# Reshaping a nanobody against a hemerythrin-like protein

The nanobody covered a surface where the N-terminal segment of the target ran alongside a helix near its C-terminus. The segment offered exposed backbone and a tryptophan, while the helix mixed hydrophobic side chains with glutamates. The target was a hemerythrin-like metal-binding protein from an unclassified Magnetospirillum. All structures and binding outcomes here were computed, not measured.

Target sequence: MPFGGQAMVEIVWQKWFELGNFRIDSEHRVFLDLVMGLNRDFKAGLTPEKQARSLREILKYAEFHFLSEENMMIDIGYPDRQIHTEEHRKLLATLEASIRRLNAGEDILDEFLTFLYEWFCEHTVGVDYRLAQFIAARPG

Starting nanobody: QVQLQESGGGLVQAGGSLRLSCAASGSIAGVLFVTWYRQAPGKQREWVATMLKEEYKKYASSVEGRFTLSRDNAKNTVYLQMNSLKPEDTAVYYCNLFRNSSFYWGQGTQVTVSS

Predicted structure:
């Protein structure tokens, strides 16, 4: 079997992504499933039409997921809400900019998927984990 | 192309300690995460511990408090310190790195814990 060879990102759900909060973990699973699907389609030969539909779905799901977390943070008076929300805003801006470049035909999809997976890993074990811990420590 | 070599396994009595090493053939600067897995005979491979960017360490509940991850970037080596070993820890241990958008696996090192 040949080693390495392709410069495409491997996107795989990891056990340690589980934060112990059912809603957050479920929404994270859906988000990553969408990203994994796009990565798989890219490897198999992605049409521009399918690419555009997949990118829009990822953007819309990210918007929903971030709103969901931000609503939770408001409801519980989460002290780090502003810092956490800023990470969400930055990602959404990056997603929108990257999607415009991809729709214009720029060849950045591998770079985009790599970025998105690395962002997901860092965001999950960083700010999302702290949110999950704060929720778990609350009475009732 | 990164090659990984685990070492430090062996036979140890229950309650004893071992330190596993995972040496990389190139720089481990920029590695996003390092993970240890283990596989006992006849069982599925199971996650043991992960270090993300040296900031976050997470352990399986079965090893938490007994195992500790560390790394030495100057030596391009990742360590798993295993204390208070139990016969249930007997397995082949594999290290796994994610770098440059790819996973790299070592060949494994055998740990055997006798009663």

Numbering runs sequentially along each chain and follows no antibody scheme. At the start, binder F33, W47, T50 and K58 gathered around target W16. Binder L32, L52, K53 and Y56 lay along the target helix between E118 and Y129, and CDR3 followed the target loop around E10.

## Round 1: F33->I, T50->W and L52->R

Binder F33 and T50 rested against target W16, with T50 also hydrogen bonding to it, and binder L52 covered target C121 and V125. Predicted binding was weaker, and the starting design was kept. The variant could not be placed reliably. A bulky indole and a new charge may have been hard to accommodate in this largely nonpolar patch.

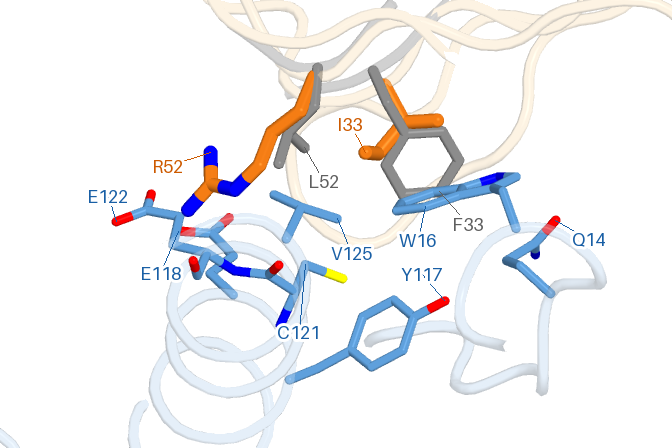
L52->R and F33->I overlaid on the earlier pose near target W16, C121 and V125, with old side chains gray, new ones orange and target residues blue. In every panel, a dashed line is a polar contact in that particular model; some don't hold up in repeat predictions, and the text doesn't count them.

## Round 2: F98->Y and S102->R

In CDR3, F98 leaned on target Y117, while S102 only grazed target M8 and E10. The variant was predicted to bind far better and became the best design so far. Y98 kept the Y117 contact, reached target E10 and hydrogen bonded to its backbone. R102 settled against target M8 and E10, and binder L52 picked up target W16. The added hydroxyl and a long cationic side chain beside a glutamate were both plausible gains, but their shares could not be separated.

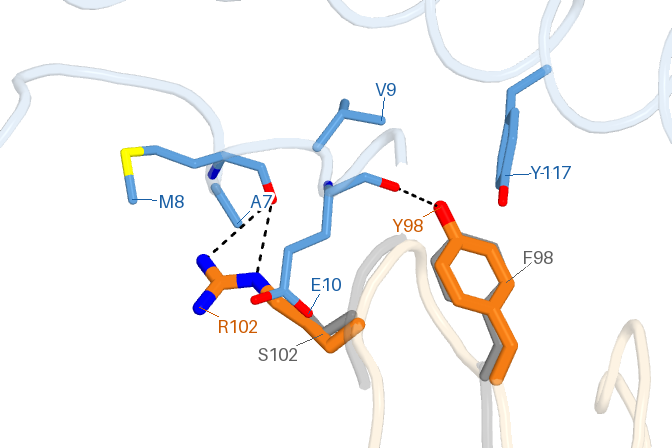
F98->Y and S102->R with target M8, E10 and Y117.

## Round 3: R102->Y

The newly introduced arginine lay across target M8 and E10. Tyrosine in its place underperformed in silico. Y102 contacted target Q6, A7 and M8, leaving E10, and binder T50 lost its hydrogen bond to target W16. A positive side chain may have suited the acidic neighborhood better than a neutral ring, and R102 stayed.

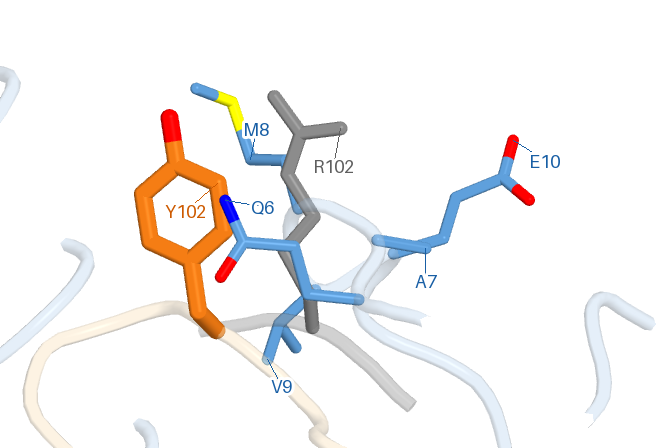
R102->Y beside the target segment from Q6 to E10.

## Round 4: Y98->N

Binder Y98 spanned target Y117 and the backbone of E10. With asparagine, the design was less likely to bind, by the model, and was dropped. N98 merely brushed Y117, and binder S101 lost its hold on target V9 and T114. The short amide apparently could not bridge loop and helix, and a new salt bridge from binder R102 to target D110 did not make up the difference.

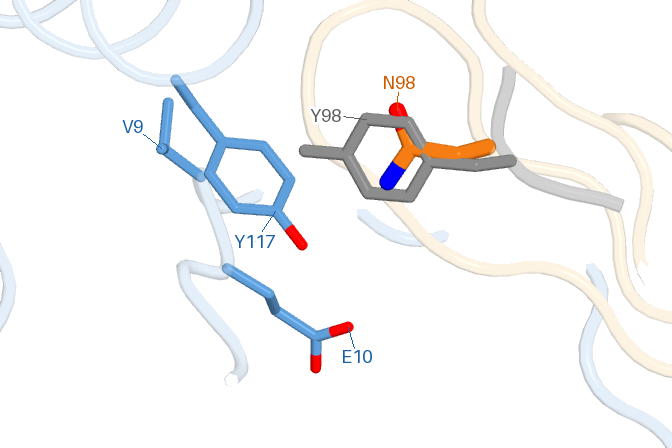
Y98->N with target V9, E10 and Y117.

## Round 5: L52->Y, K53->Y and F103->Y

Binder L52 sat among target W16, C121, E122 and V125, and K53 formed a salt bridge with that glutamate. Binder F103 touched target E10, V12 and Q14, with a backbone hydrogen bond to E10. Predicted binding was much weaker, so none of the tyrosines was kept. No dependable pose emerged, although crowding at position 52 and the lost charge at 53 were reasonable suspects.

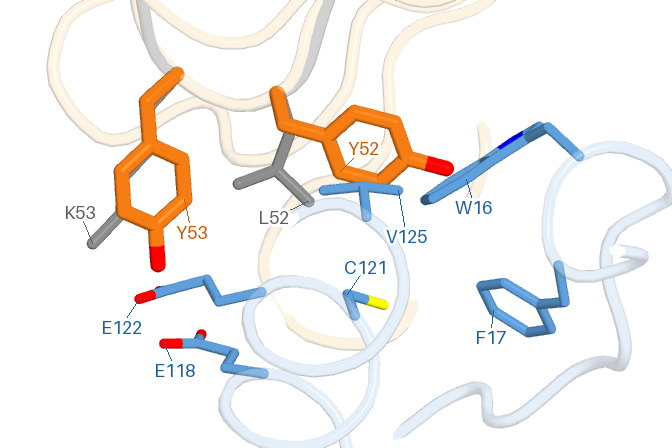
L52->Y and K53->Y overlaid on the earlier pose near target W16, C121, E122 and V125.

## Round 6: F103->R

Here F103 alone was replaced, taking its ring away from target E10, V12 and Q14. The variant was predicted to bind worse and was set aside. R103 formed a salt bridge with E10 but gave up the backbone hydrogen bond and the contacts with V12 and Q14. The exposed ion pair was probably worth less than the fit it displaced.

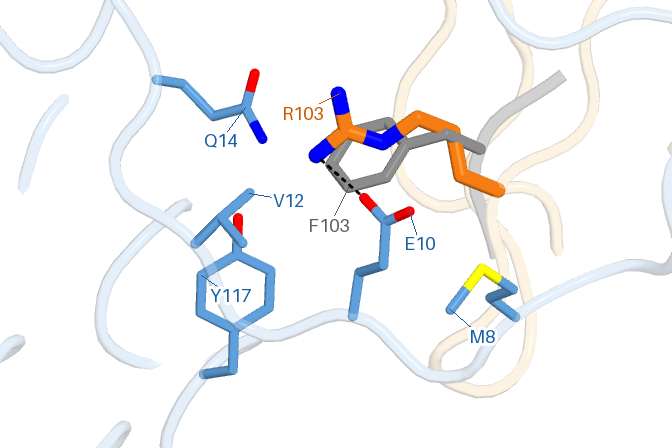
F103->R with target E10, V12 and Q14.

## Round 7: L32->M

In CDR1, L32 lay against target E118 and C121. Methionine weakened predicted binding, so leucine remained. M32 touched target E118 and E122 instead, and binder Y98 no longer packed against target E10. These small changes did not clearly explain the result.

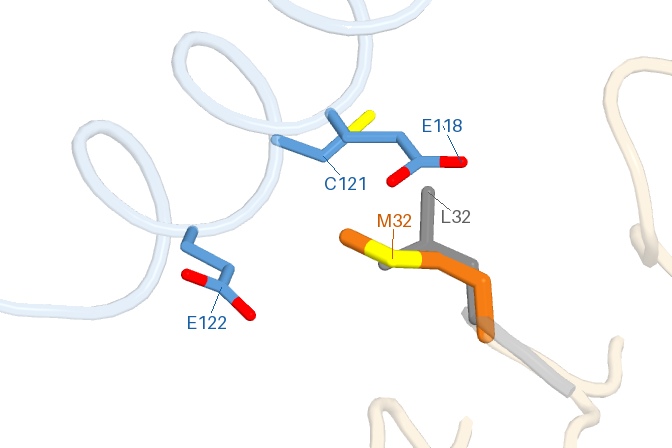
L32->M with target E118, C121 and E122.

## Round 8: F33->I, T35->I and K58->L

Binder F33 contacted target Q14, W16 and C121, and T35 skimmed the same tryptophan. Binder K58 hydrogen bonded to the backbone of target W16 and E18. The combination underperformed in silico and was discarded. In a shifted pose, every new side chain touched W16, while I33 and L58 also reached the target helix. The extra hydrophobic contact may not have repaid the loss of the lysine's hydrogen bonds and the original seating.

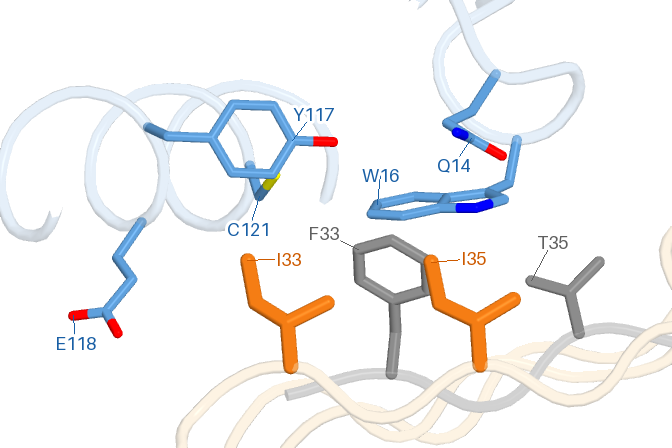
F33->I and T35->I with target W16, Y117, E118 and C121.

## Round 9: L32->H, L52->I and Y56->I

These binder residues all faced the target helix: L32 at E118 and C121, L52 at C121, E122 and V125 as well as nearby W16, and Y56 at V125 and G126. By the model, the variant was less likely to bind, and it was not kept. The isoleucines retained their predecessors' partners, and H32 hydrogen bonded to target E122. The pose moved, however, breaking the hydrogen bonds from binder T50 and Y98 to target W16 and E10, which may have outweighed the gains.

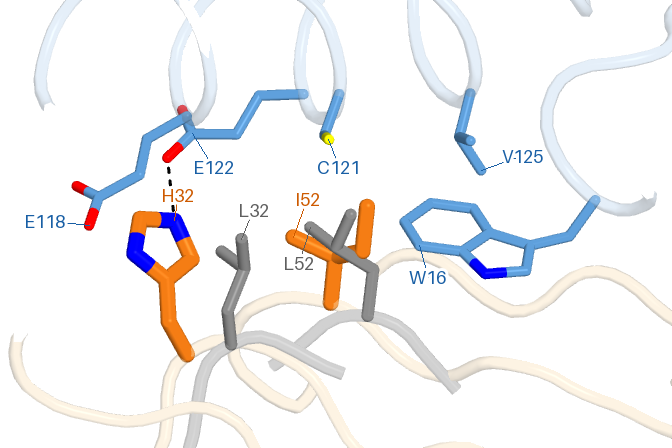
L52->I and L32->H with target W16, E118, E122 and V125.

## Round 10: Y56->N and F103->Q

Binder Y56 covered target V125 and G126, while binder F103 lay along target E10, V12 and Q14. Predicted binding was about the same, and the best design so far stood. The nanobody shifted, with N56 still on V125 and Q103 touching target V9 and making a main-chain hydrogen bond with target A7. New framework contacts with target F3 may have offset the losses, which included binder T50's hydrogen bond.

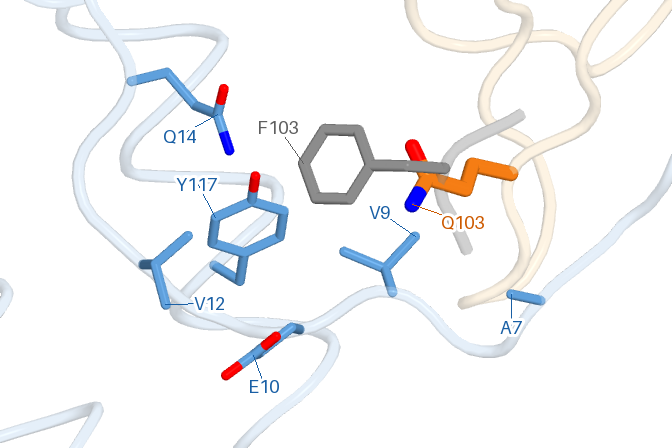
F103->Q with target A7, V9, E10 and Q14.

## Round 11: L32->Y, T50->N and L52->V

Binder L32 and L52 both touched target C121 and its helical neighbors, and binder T50 hydrogen bonded to target W16. This set was predicted to bind far worse and was dropped. With no trustworthy pose, there were no new contacts to inspect. Enlarging one leucine, shortening the other and changing the polar group beside W16 could together have spoiled the fit.

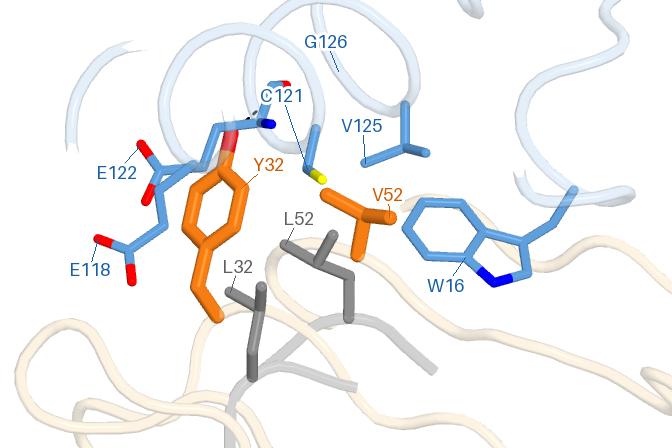
L52->V and L32->Y overlaid on the earlier pose near target W16, E118, C121 and V125.

## Round 12: T50->L and K58->I

Both CDR2 residues made hydrogen bonds, T50 with target W16 and K58 with the backbone of target W16 and E18. The aliphatic replacements gave weaker predicted binding and were not retained. L50 touched target W16 and V125, I58 touched only V125, and the pose moved. As in round 8, trading directional bonds for nonpolar contact seemed to unseat the nanobody.

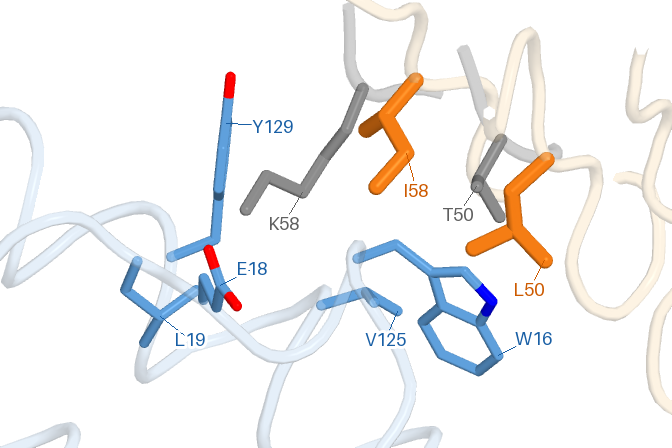
K58->I and T50->L with target W16, E18 and V125.

## Round 13: K58->R

Binder K58 reached the backbone of target W16 and E18 through its terminal amine. Arginine outperformed it in silico, giving a new best design so far. R58 kept the bond to W16, lost the one to E18, and lay against target V125 and Y129. Its broad guanidinium group probably added packing while still donating a hydrogen bond, which leucine and isoleucine side chains could not do.

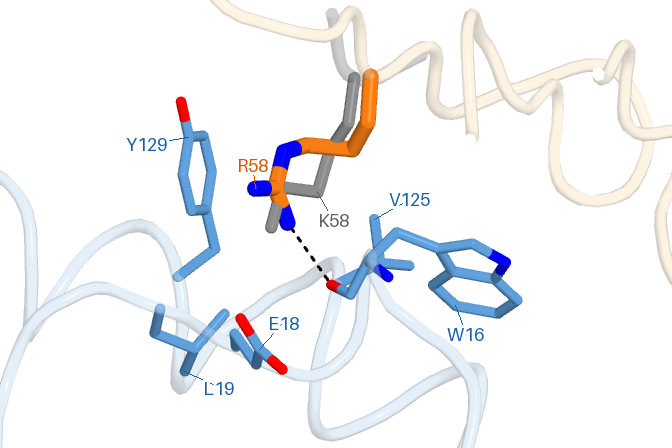
K58->R with target W16, E18, V125 and Y129.

## Round 14: L52->I and Y56->L

Binder L52 nestled among target W16, C121, E122 and V125, with binder Y56 over target V125 and G126. The pair was predicted to bind worse, so both originals stayed. I52 retained only W16 and V125, and L56 only V125. Thinner coverage of the helix was the likely cost, though neither substitution was tested alone.

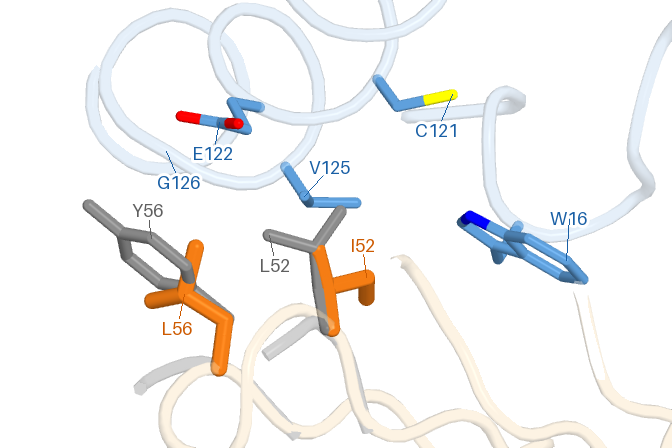
L52->I and Y56->L with target W16, C121, E122, V125 and G126.

## Round 15: T35->G, K57->I and F103->Q

Binder T35 made glancing contact with target W16, and binder K57 had no consistent target partner. Binder F103 still rested on target E10, V12 and Q14. Predicted binding was stronger, and all three substitutions were carried forward. Q103 preserved the backbone hydrogen bond to E10 and added a hydrogen bond to Q14, while G35 and I57 made no lasting target contact. Binder L32 and F33 both lost target C121. The new bond may have helped, but glutamine had brought no net gain alongside Y56->N, so indirect effects from positions 35 and 57 remained possible.

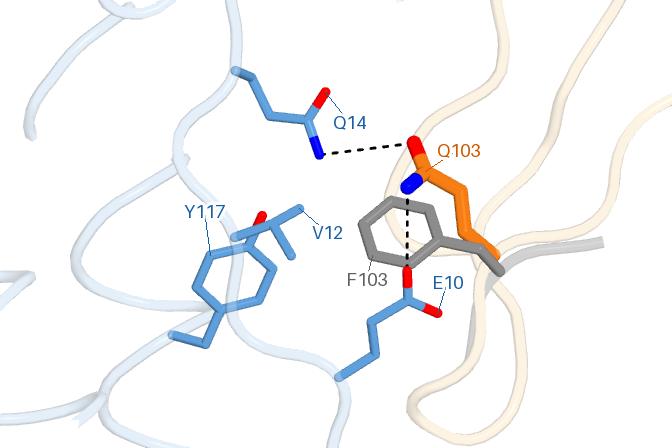
F103->Q with target E10, V12, Q14 and Y117.

## Round 16: L32->F and Y98->Q

Binder L32 now touched target Y117 and E118, and binder Y98 still linked target Y117 to the E10 backbone. The variant was much less likely to bind, by the model, and was rejected. In an altered pose, F32 met target E118 and C121, while Q98 touched target V9 and hydrogen bonded to E118. Binder T50 lost its hydrogen bond, and binder K53 its salt bridge to target E118. Removing the tyrosine probably contributed, given round 4, although the bulkier F32 could have shared the blame.

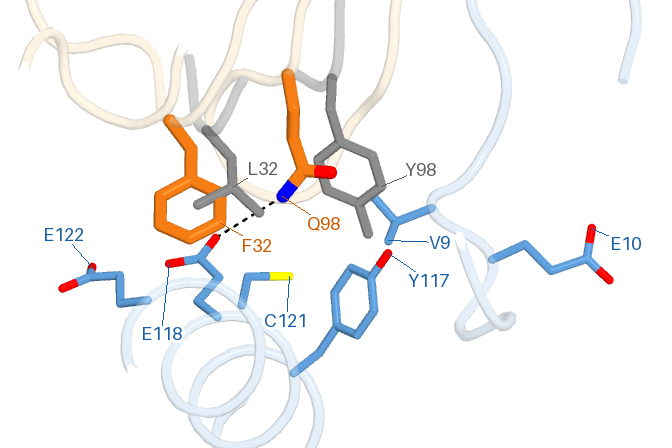
Y98->Q and L32->F with target V9, E10, Y117, E118 and C121.

## Round 17: Y56->V and Y98->K

Binder Y56 sat on target V125 and G126, and binder Y98 between target E10 and Y117. Replacing them made predicted binding far weaker, and both tyrosines were kept. The complex had no reliable arrangement. A flexible lysine presumably could not stand in for the ring and hydroxyl at 98, and valine may also have covered less of the helix.

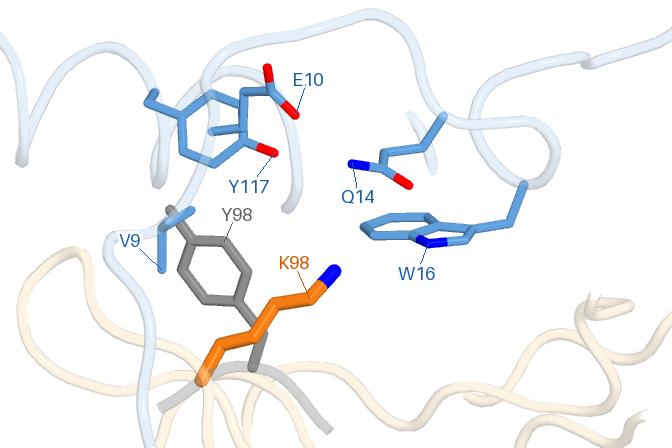
Y98->K with target E10, Q14, W16 and Y117.

## What the target wants from a binder

The best design overall carried T35->G, K57->I, K58->R, F98->Y, S102->R and F103->Q. It was predicted to bind far better than the starting nanobody, with a confidently modelled interface.

Final nanobody: QVQLQESGGGLVQAGGSLRLSCAASGSIAGVLFVGWYRQAPGKQREWVATMLKEEYIRYASSVEGRFTLSRDNAKNTVYLQMNSLKPEDTAVYYCNLYRNSRQYWGQGTQVTVSS

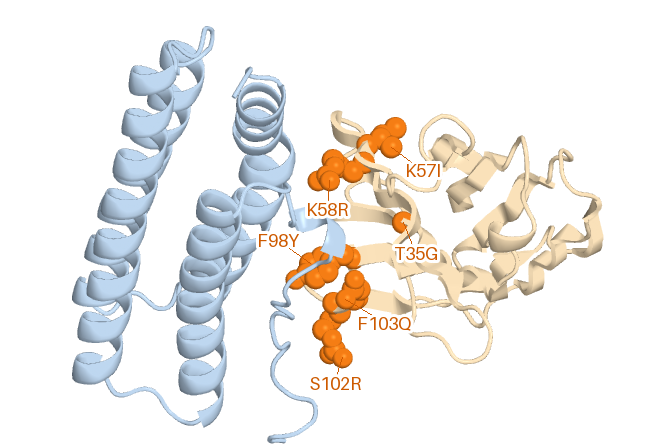
The whole final complex, with the target pale blue, the binder pale orange and side chains that differ from the start as orange spheres.

Along the target's N-terminal loop, the predictions favored a CDR3 that engaged the backbone. Tyrosine at binder position 98 joined the target's E10 main chain to Y117, and every variant that removed it fared worse. Binder S101 paired with the same backbone and bonded to target T114. Arginine was preferred to tyrosine at binder position 102, whereas 103 accommodated phenylalanine or glutamine and did worse with arginine.

Around target W16, the favored arrangement combined aromatic packing from binder F33 and W47 with hydrogen bonds from binder T50 and R58, while binder Y37 bonded to target Q14 nearby. Arginine at 58 was the only improvement traced to a single substitution, apparently because it supplied both a hydrogen bond donor and a packing surface.

On the target helix, the predictions favored keeping binder L32, L52 and Y56 for shape, with binder K53 opposite target E118 and E122. Much of that evidence came from combined substitutions, and asparagine at 56 was tolerated in one pairing. The changes to avoid were reshaping those leucines, putting a nonaromatic residue at 98, and exchanging the hydrogen bonding side chains at 50 and 58 for purely hydrophobic ones.